Student: What surface does this minibinder cover on its target, a dehydratase from Actinomycetota?

Target: MEPRPRPDAVQEPRRARRARADLREAQGVTDKGAPDLDSFPLIAKGNKYEDFAVDQTMTHHWGRTLTRADNVAFSTATCAWLPLHLNVEYARSQGHPDMVINPMLVLCTTVGLSVEDLSESGGPFLGIDDCVFLRPVYPGDTITASSRVVEMRPSASKPGVGIVTWHTTACNQHGEPVIELVRTNLVAARGDGPSTSSARKDHA

Starting binder: MDKYLESLNDNFELAQRVAENPDDLDKVKEVIDEAKRRNQPYFQDFVFFLFFLLGDRISPEIFDLLEEARR

Co-folded model of the target and the binder:
């Protein structure tokens, strides 16, 4: 779901610079005018195993608003034909204010929001241990996510790789949890060990 | 919080049970049949969760069992 980022890796400064500019513009539409963009933290990308610590928490930035169009496209592409997700009148007859966002879309969105901070190499969801759906999501809801490191250990079978387990919670725009899950991934350790290249190795 | 959320969470747990041992086809069939029985009309959510959890580990036998249960 979350695309493999095509941020050609050498373009990181450009992305960070663009993200700062976007934040300044977005905050400028509040009641109080343009925000002080220099006060916003620069978000590091591509965390390595050593960048994590047990009980460390992370708030995944941006969030995503799930729209009616997103829900219909996802449900159609996956052949998810339940009227609850595709027929507003049916959903209302069942007591919902609108069609209910496909729960698989909620799950994929939650994991996708976490990928940049937790696992850049991205892969299928390896080792989802628990998943609990806590609240229906409706078109127009904005989902934000945060994670906490639950457990980490070096891989016994793969040198230079660690195993990290996170608990991730996603909330709607009212701060109400909608889903939580536990995910385990392989995470590359930092490659700052010796390089056998020339004495200059800052360009790997 | 109601029957929908309960069915949804039950479907995910059942799909996870299949994904933990997908090669035991007798057990897989048992779980698929139980998901169909317990969670209509939301059986499709179980199927999607199972595809999500298994990914490319879905065998032709599991696919056949799922198609049989849909009918």
């Amino acid at each position: 779901m979350e695309p493999r980022p095509r941020p050609d890796a050498v373009q990181e400064p450009r992305r960070a610079r663009r993200a700062r500019a976007d934040l300044r513009e977005a905050q400028g539409v509040t009641d109080k005018g343009a925000p002080d963009l220099d006060s916003f933290p620069l978000i590091a990308k591509g965390n390595k195993y050593e960048d994590f610590a047990v009980d460390q928490t992370m708030t995944h930035h941006w969030g995503r608003t799930l729209t009616r169009a997103d829900n219909v496209a996802f449900s159609t592409a996956t052949c998810a034909w339940l009227p609850l997700h595709l027929n507003v009148e049916y959903a209302r007859s069942q007591g919902h204010p609108d069609m209910v966002i496909n729960p698989m879309l909620v799950l994929c969105t939650t994991v996708g929001l976490s990928v940049e901070d937790l696992s850049e190499s991205g892969g299928p969801f390896l080792g989802i241990d628990d998943c609990v759906f806590l609240r229906p999501v409706y078109p127009g809801d904005t989902i934000t996510a945060s994670s906490r490191v639950v457990e980490m250990r070096p891989s016994a079978s793969k040198p230079g790789v660690g195993i990290v387990t996170w608990h991730t919670t996603a909330c709607n725009q009212h701060g109400e949890p909608v889903i939580e899950l536990v995910r385990t991934n392989l995470v590359a350790a930092r490659g700052d060990g010796p390089s056998t290249s020339s004495a200059r190795k800052d360009h790997a | 919080m109601d029957k929908y959320l309960e069915s949804l969470n039950d479907n995910f747990e059942l799909a996870q049970r299949v994904a933990e041992n997908p090669d035991d086809l007798d057990k897989v069939k048992e779980v698929i049949d139980e998901a169909k029985r317990r969670n209509q009309p939301y059986f499709q959510d179980f199927v999607f969760f199972l595809f999500f959890l298994l990914g490319d580990r879905i065998s032709p036998e599991i696919f056949d069992l799922l198609e049989e249960a849909r009918r």

Tutor: A largely hydrophobic patch, including the target's helical P103, M104 and L107, its strand residue I128, and loop residues C131 to P136. The binder lays helices 1 and 3 across it. All structures and binding effects here are model predictions, not experimental findings.

Student: Do Y4F, L8F and L53A strengthen binding?

Tutor: No, predicted binding gets weaker, and no reliable pose emerges. In helix 1, Y4 originally rests on target L84 and V100, and L8 on target P103 and F133, while L53 in helix 3 grazes target I128. A ring may crowd position 8, but the effects cannot be separated.

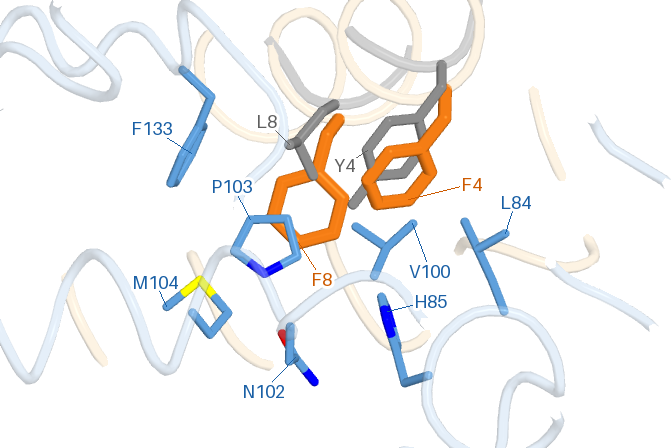
Y4F and L8F near target L84, V100, P103 and F133, with old side chains gray, new ones orange and target residues blue. Dashes in these pictures mark polar contacts in a single prediction; the text counts only contacts that most of the models share.

Student: True or false: with L5V, L8K and F49L, the binder no longer binds as well as the current lead, still the starting design.

Tutor: True, it is predicted to bind far less well, with no dependable placement. The lead's L5, L8 and F49 all touch target F133. Shrinking two of them and charging the other plausibly spoils that hydrophobic cluster.

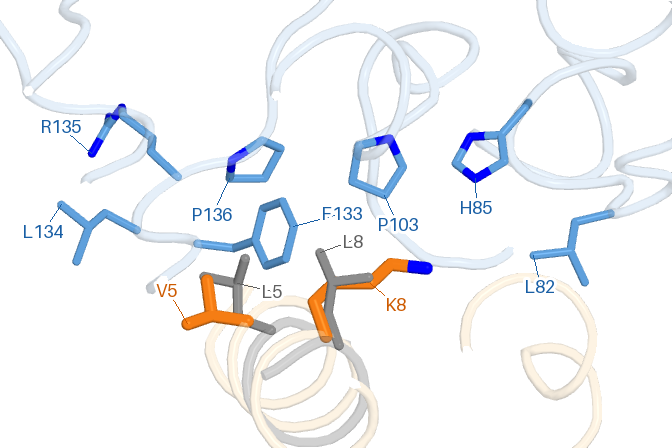
L5V and L8K beside target P103 and F133 to P136.

Student: In which direction do L5F, L8D, N9V and L53V push binding?

Tutor: Sharply downward in the prediction, leaving the pose uncertain. Aspartate puts a charge where L8 meets nonpolar target residues. Valine's side chain also lacks the amide of N9, a residue that hydrogen-bonds to the target's F133 backbone. Either could hurt.

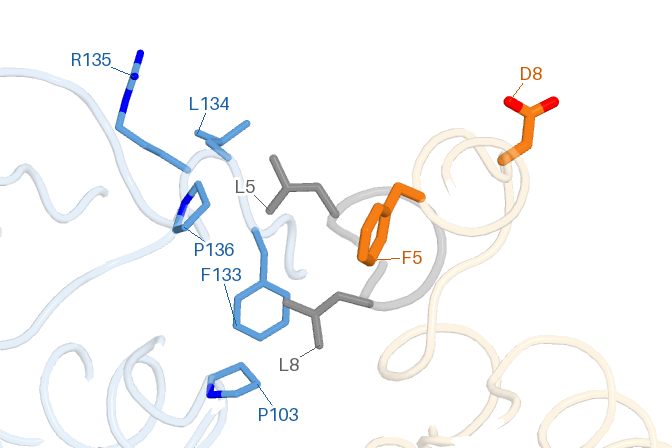
L5F and L8D, laid onto the earlier pose, near target P103, F133 and P136.

Student: True or false: the L5K, D45S, F52L variant would outperform the current lead.

Tutor: False, it is expected to underperform badly, and its position is unresolved. L5 normally lies along target F133 to P136, and F52 covers target M104, L107 and I128, so both changes may sacrifice hydrophobic packing. D45 has little contact to lose.

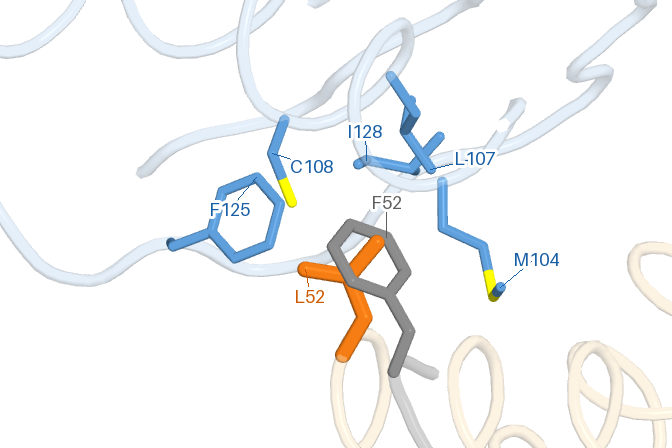
F52L beside target M104, L107 and I128.

Student: Are P41V, Q44R and L53F favourable or unfavourable?

Tutor: Neither; they look neutral in the model. R44 keeps glutamine's hydrogen bond to the target's W81 backbone and its packing on target L82, but stops packing on W81. V41 and F53 make no lasting contact. Binder Y4 gains target H96 and P136, while binder F52 loses target L107. The lead stays.

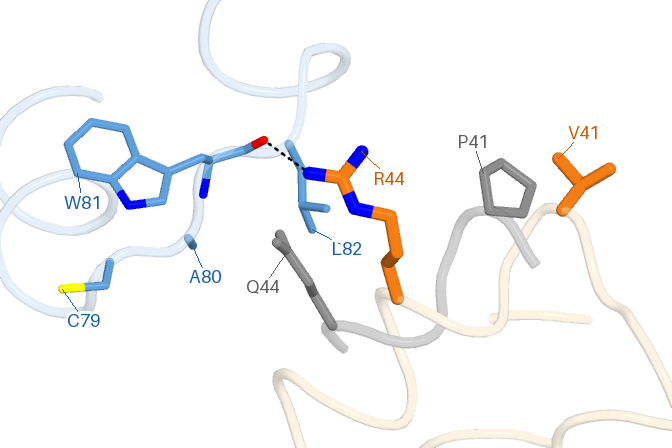
Q44R and P41V near target W81 and L82.

Student: Do Y4N, F12Y and F52M strengthen binding?

Tutor: No, computed binding weakens, and the binder shifts. Small, polar N4 only brushes target L84 and H96, and M52 lacks phenylalanine's contact with target M104. Y12 hydrogen-bonds to the target's I128 backbone but leaves target F133. The new bond apparently cannot offset the lost packing.

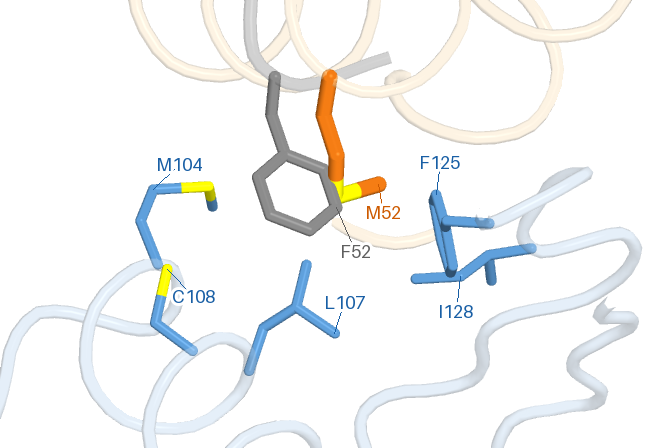
F52M near target M104, L107 and I128.

Student: True or false: with F12W and P41K, the binder no longer matches the current lead.

Tutor: False; it is predicted to bind about as well. W12 keeps target C131 and F133, and its larger ring also reaches target L107 and I128. K41, in a loop, hydrogen-bonds to target Q94. These extra contacts bring no clear gain, and neither mutation is kept.

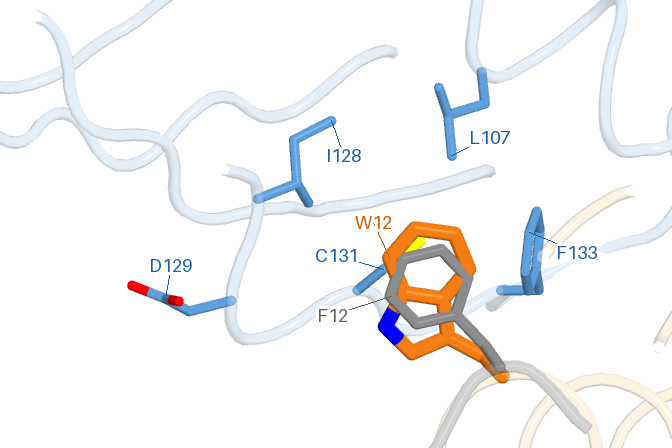
F12W among target L107, I128, C131 and F133.

Student: Which way do Y4W, N9F, D45L and F49L push binding?

Tutor: Steeply downward, the model suggests, with no trustworthy pose. Phenylalanine cannot supply a side-chain hydrogen bond at position 9, and leucine offers less surface than F49 to target P103, M104 and F133. Those are suspects only, since the other mutations could contribute.

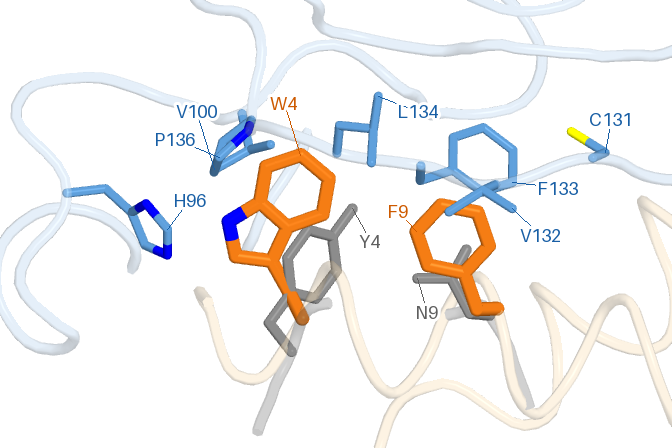
Y4W and N9F, laid onto the earlier pose, near target V100, V132 and F133.

Student: True or false: the M1I, L8F variant would outperform the current lead.

Tutor: False, it is predicted to fall far short, without a settled pose. The binder's M1 has no steady contact, so suspicion falls on L8F. The space against target P103 and F133 may suit leucine better than a rigid ring.

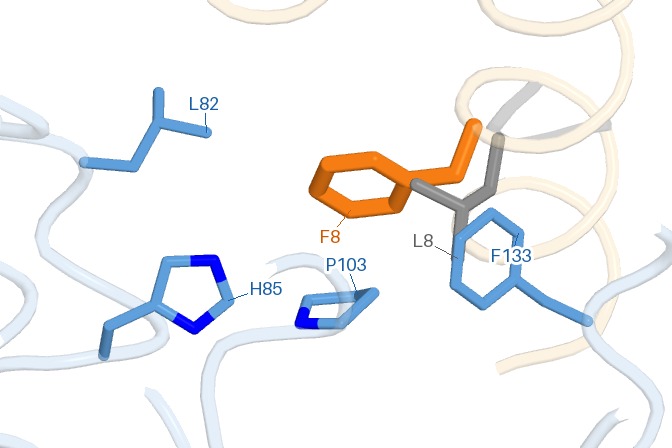
L8F beside target P103 and F133.

Student: Are Q40P, P41K, D45I and F48Q favourable or unfavourable?

Tutor: Favourable in the prediction, and this becomes the current lead. I45 packs on target L82, which aspartate only grazed, though binder Q44 loses that contact. Q48 gives up target T78 and C79, keeps A80, meets M104 and hydrogen-bonds to N102. K41 bonds to target Q94, and P40 stays off the interface. Replacing a charge with a hydrophobic group beside L82 may help, but no mutation earns sole credit.

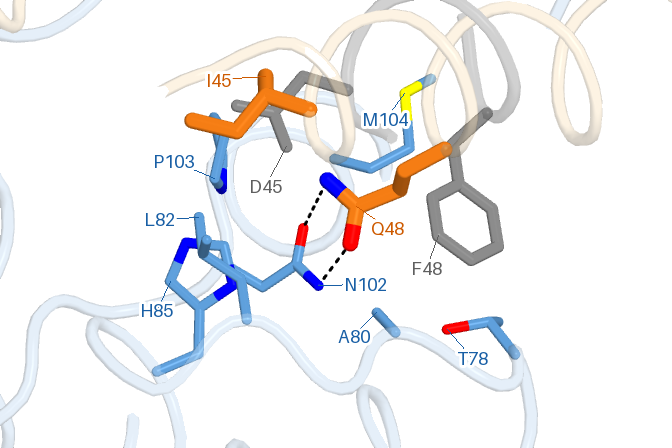
F48Q and D45I near target A80, L82, N102 and M104.

Student: Do M1S and F12W strengthen binding?

Tutor: Yes, modelled binding strengthens, and both are carried forward. W12 adds target I128 to the L107, C131 and F133 that phenylalanine touches in this background. S1 skims the target around H96. Since F12W earlier features in a tie, any benefit may depend on the surrounding sequence, or come from M1S.

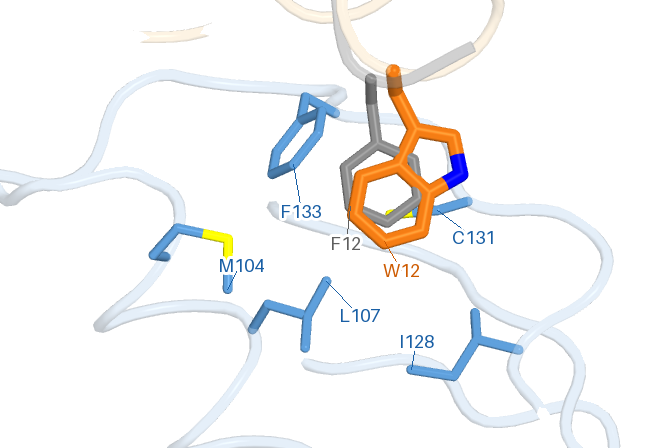
F12W against target L107, I128, C131 and F133.

Student: True or false: with L8W and F52W, the binder no longer binds as well as the current lead.

Tutor: True, predicted binding is much poorer, and no convincing pose forms. L8 already fits against target P103 and F133, and F52 against target M104, L107 and I128. Tryptophan may overfill either site.

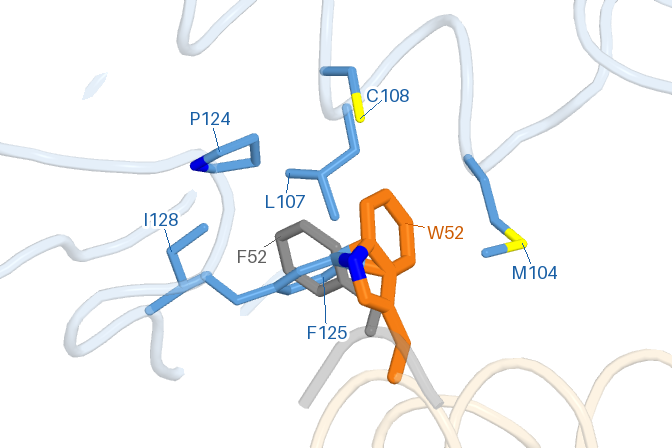
F52W near target M104, L107 and I128.

Student: In which direction do N9F, W12V and F49Y push binding?

Tutor: Far downward by prediction, with the placement in doubt. All these positions touch target F133 in the lead. The variant removes an amide, shrinks a broad ring and adds a hydroxyl in nonpolar surroundings, any of which could be costly.

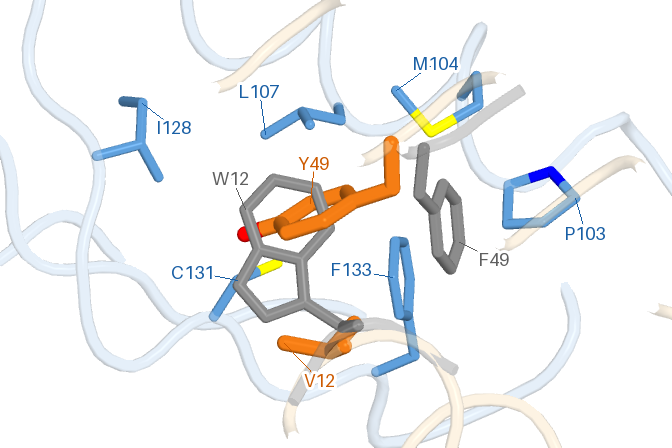
W12V and F49Y around target P103, M104 and F133.

Student: True or false: the L5V, Q16I, F49G, F52V variant would outperform the current lead.

Tutor: False, it is expected to do far worse. V5 no longer reaches target F133, G49 hardly meets target M104 and loses P103 and F133, and V52 retains only target M104. I16 loses glutamine's hydrogen bond to the target's I128 backbone. The smaller side chains probably leave the hydrophobic patch poorly covered.

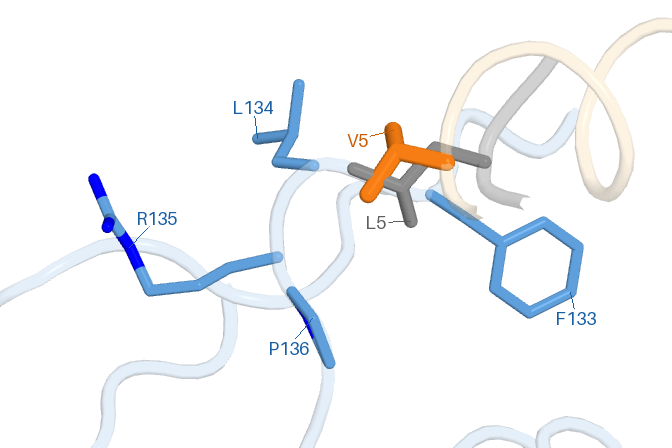
L5V beside target F133, L134, R135 and P136.

Student: Are Q16E, N39H and I58L favourable or unfavourable?

Tutor: Favourable, as computed, making this the current lead. The contacts don't explain why. E16 loses the bond to target I128 and only brushes that region, binder W12 also loses I128, and loop residues H39 and L58 have no stable target contact. The bond from position 16 seems dispensable.

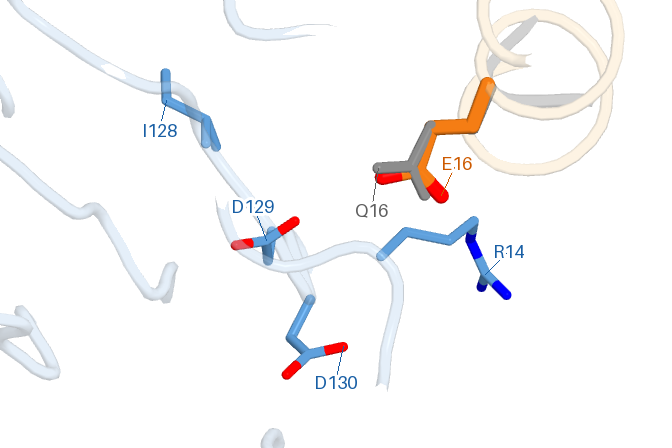
Q16E, with the old binder laid onto the new pose, near target R14, I128, D129 and D130.

Student: Do L5F and N9W strengthen binding?

Tutor: No, predicted binding gets much weaker. Yet F5 touches the same target stretch as leucine, and W9 still hydrogen-bonds to the target's F133 backbone. However, position 9 stops packing on target V132 and F133, binder W12 loses target F133, and binder Y4 loses target H96. The added bulk may disturb how helix 1 sits, which a new bond from binder K41 to target Y90 does not rescue.

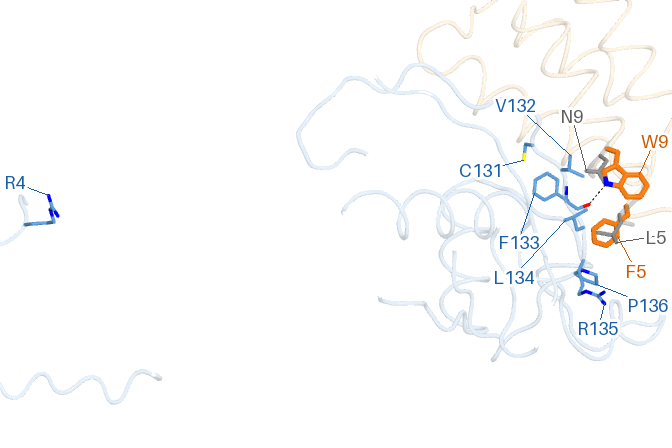
L5F and N9W along target V132 to P136.

Student: True or false: with N9M and L53D, the binder no longer matches the current lead.

Tutor: True, it is predicted to bind far less well and has no credible pose. Methionine lacks asparagine's compact polar group for the backbone at target F133. L53 has no persistent target contact, but a charge there might unsettle the binder's own fold.

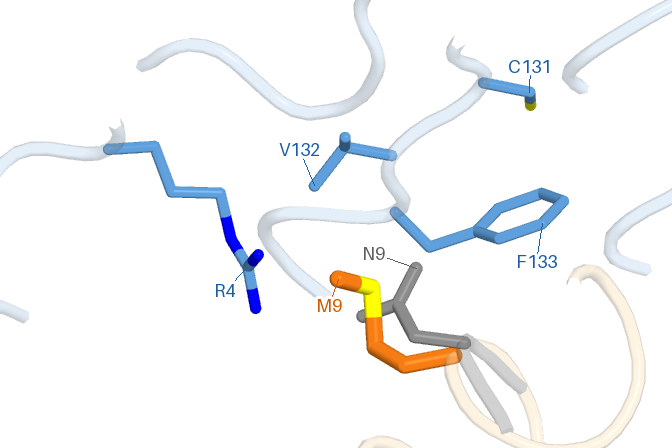
N9M, laid onto the earlier pose, near target V132 and F133.

Student: Which way do Q48R, L53M and D56S push binding?

Tutor: Strongly downward in the model, again without a clear pose. Of these positions, only Q48 steadily touches the target in the lead, at M104. A long, charged arginine may fit poorly there, though the other changes could matter too.

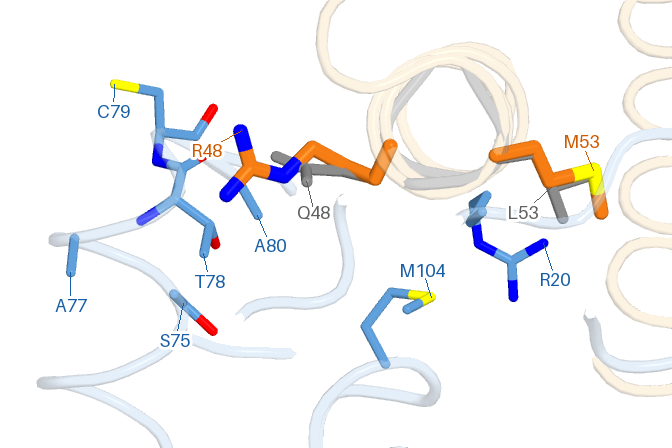
Q48R and L53M, laid onto the earlier pose, near target T78, A80 and M104.

Student: Which design is best overall?

Tutor: The one combining M1S, F12W, Q16E, N39H, Q40P, P41K, D45I, F48Q and I58L. It is predicted to bind far better than the start, with a confidently modelled interface.

Final binder: SDKYLESLNDNWELAERVAENPDDLDKVKEVIDEAKRRHPKYFQIFVQFLFFLLGDRLSPEIFDLLEEARR

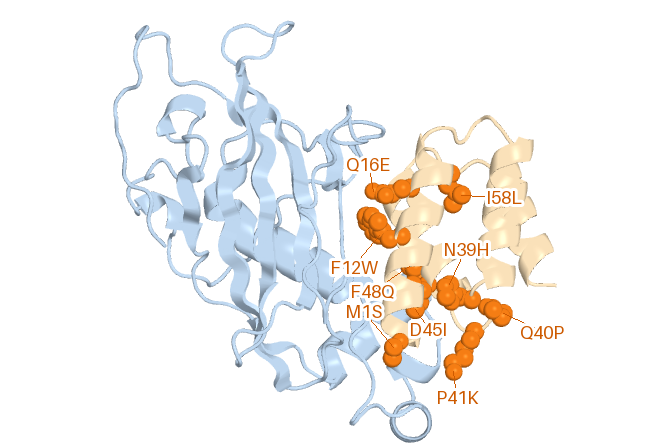
The final complex, with the target pale blue, the binder pale orange and side chains that differ from the start as orange spheres.

Student: What does this target want from a binder?

Tutor: The predictions favor a close hydrophobic fit around target F133, P103 and M104. On binder helix 1, that means leucines at 5 and 8, an aromatic at 12 (tryptophan in the best design), and a small asparagine at 9 bonding to the target's F133 backbone. Binder Y4 covers target L84, H96, V100 and P136. On helix 3, they favor phenylalanines at 49 and 52, the latter reaching target L107 and I128.

At the edge, the favored combination is binder K41 bonding to target Q94, hydrophobic I45 on target L82, and neutral Q48 against target M104. Variants with charge at binder position 5 or 8, bulkier residues at 5, 8 or 9, or smaller ones at 49 or 52 all fare worse in the predictions, so those are the changes to avoid. Because mutations always come in groups, each preference remains an inference.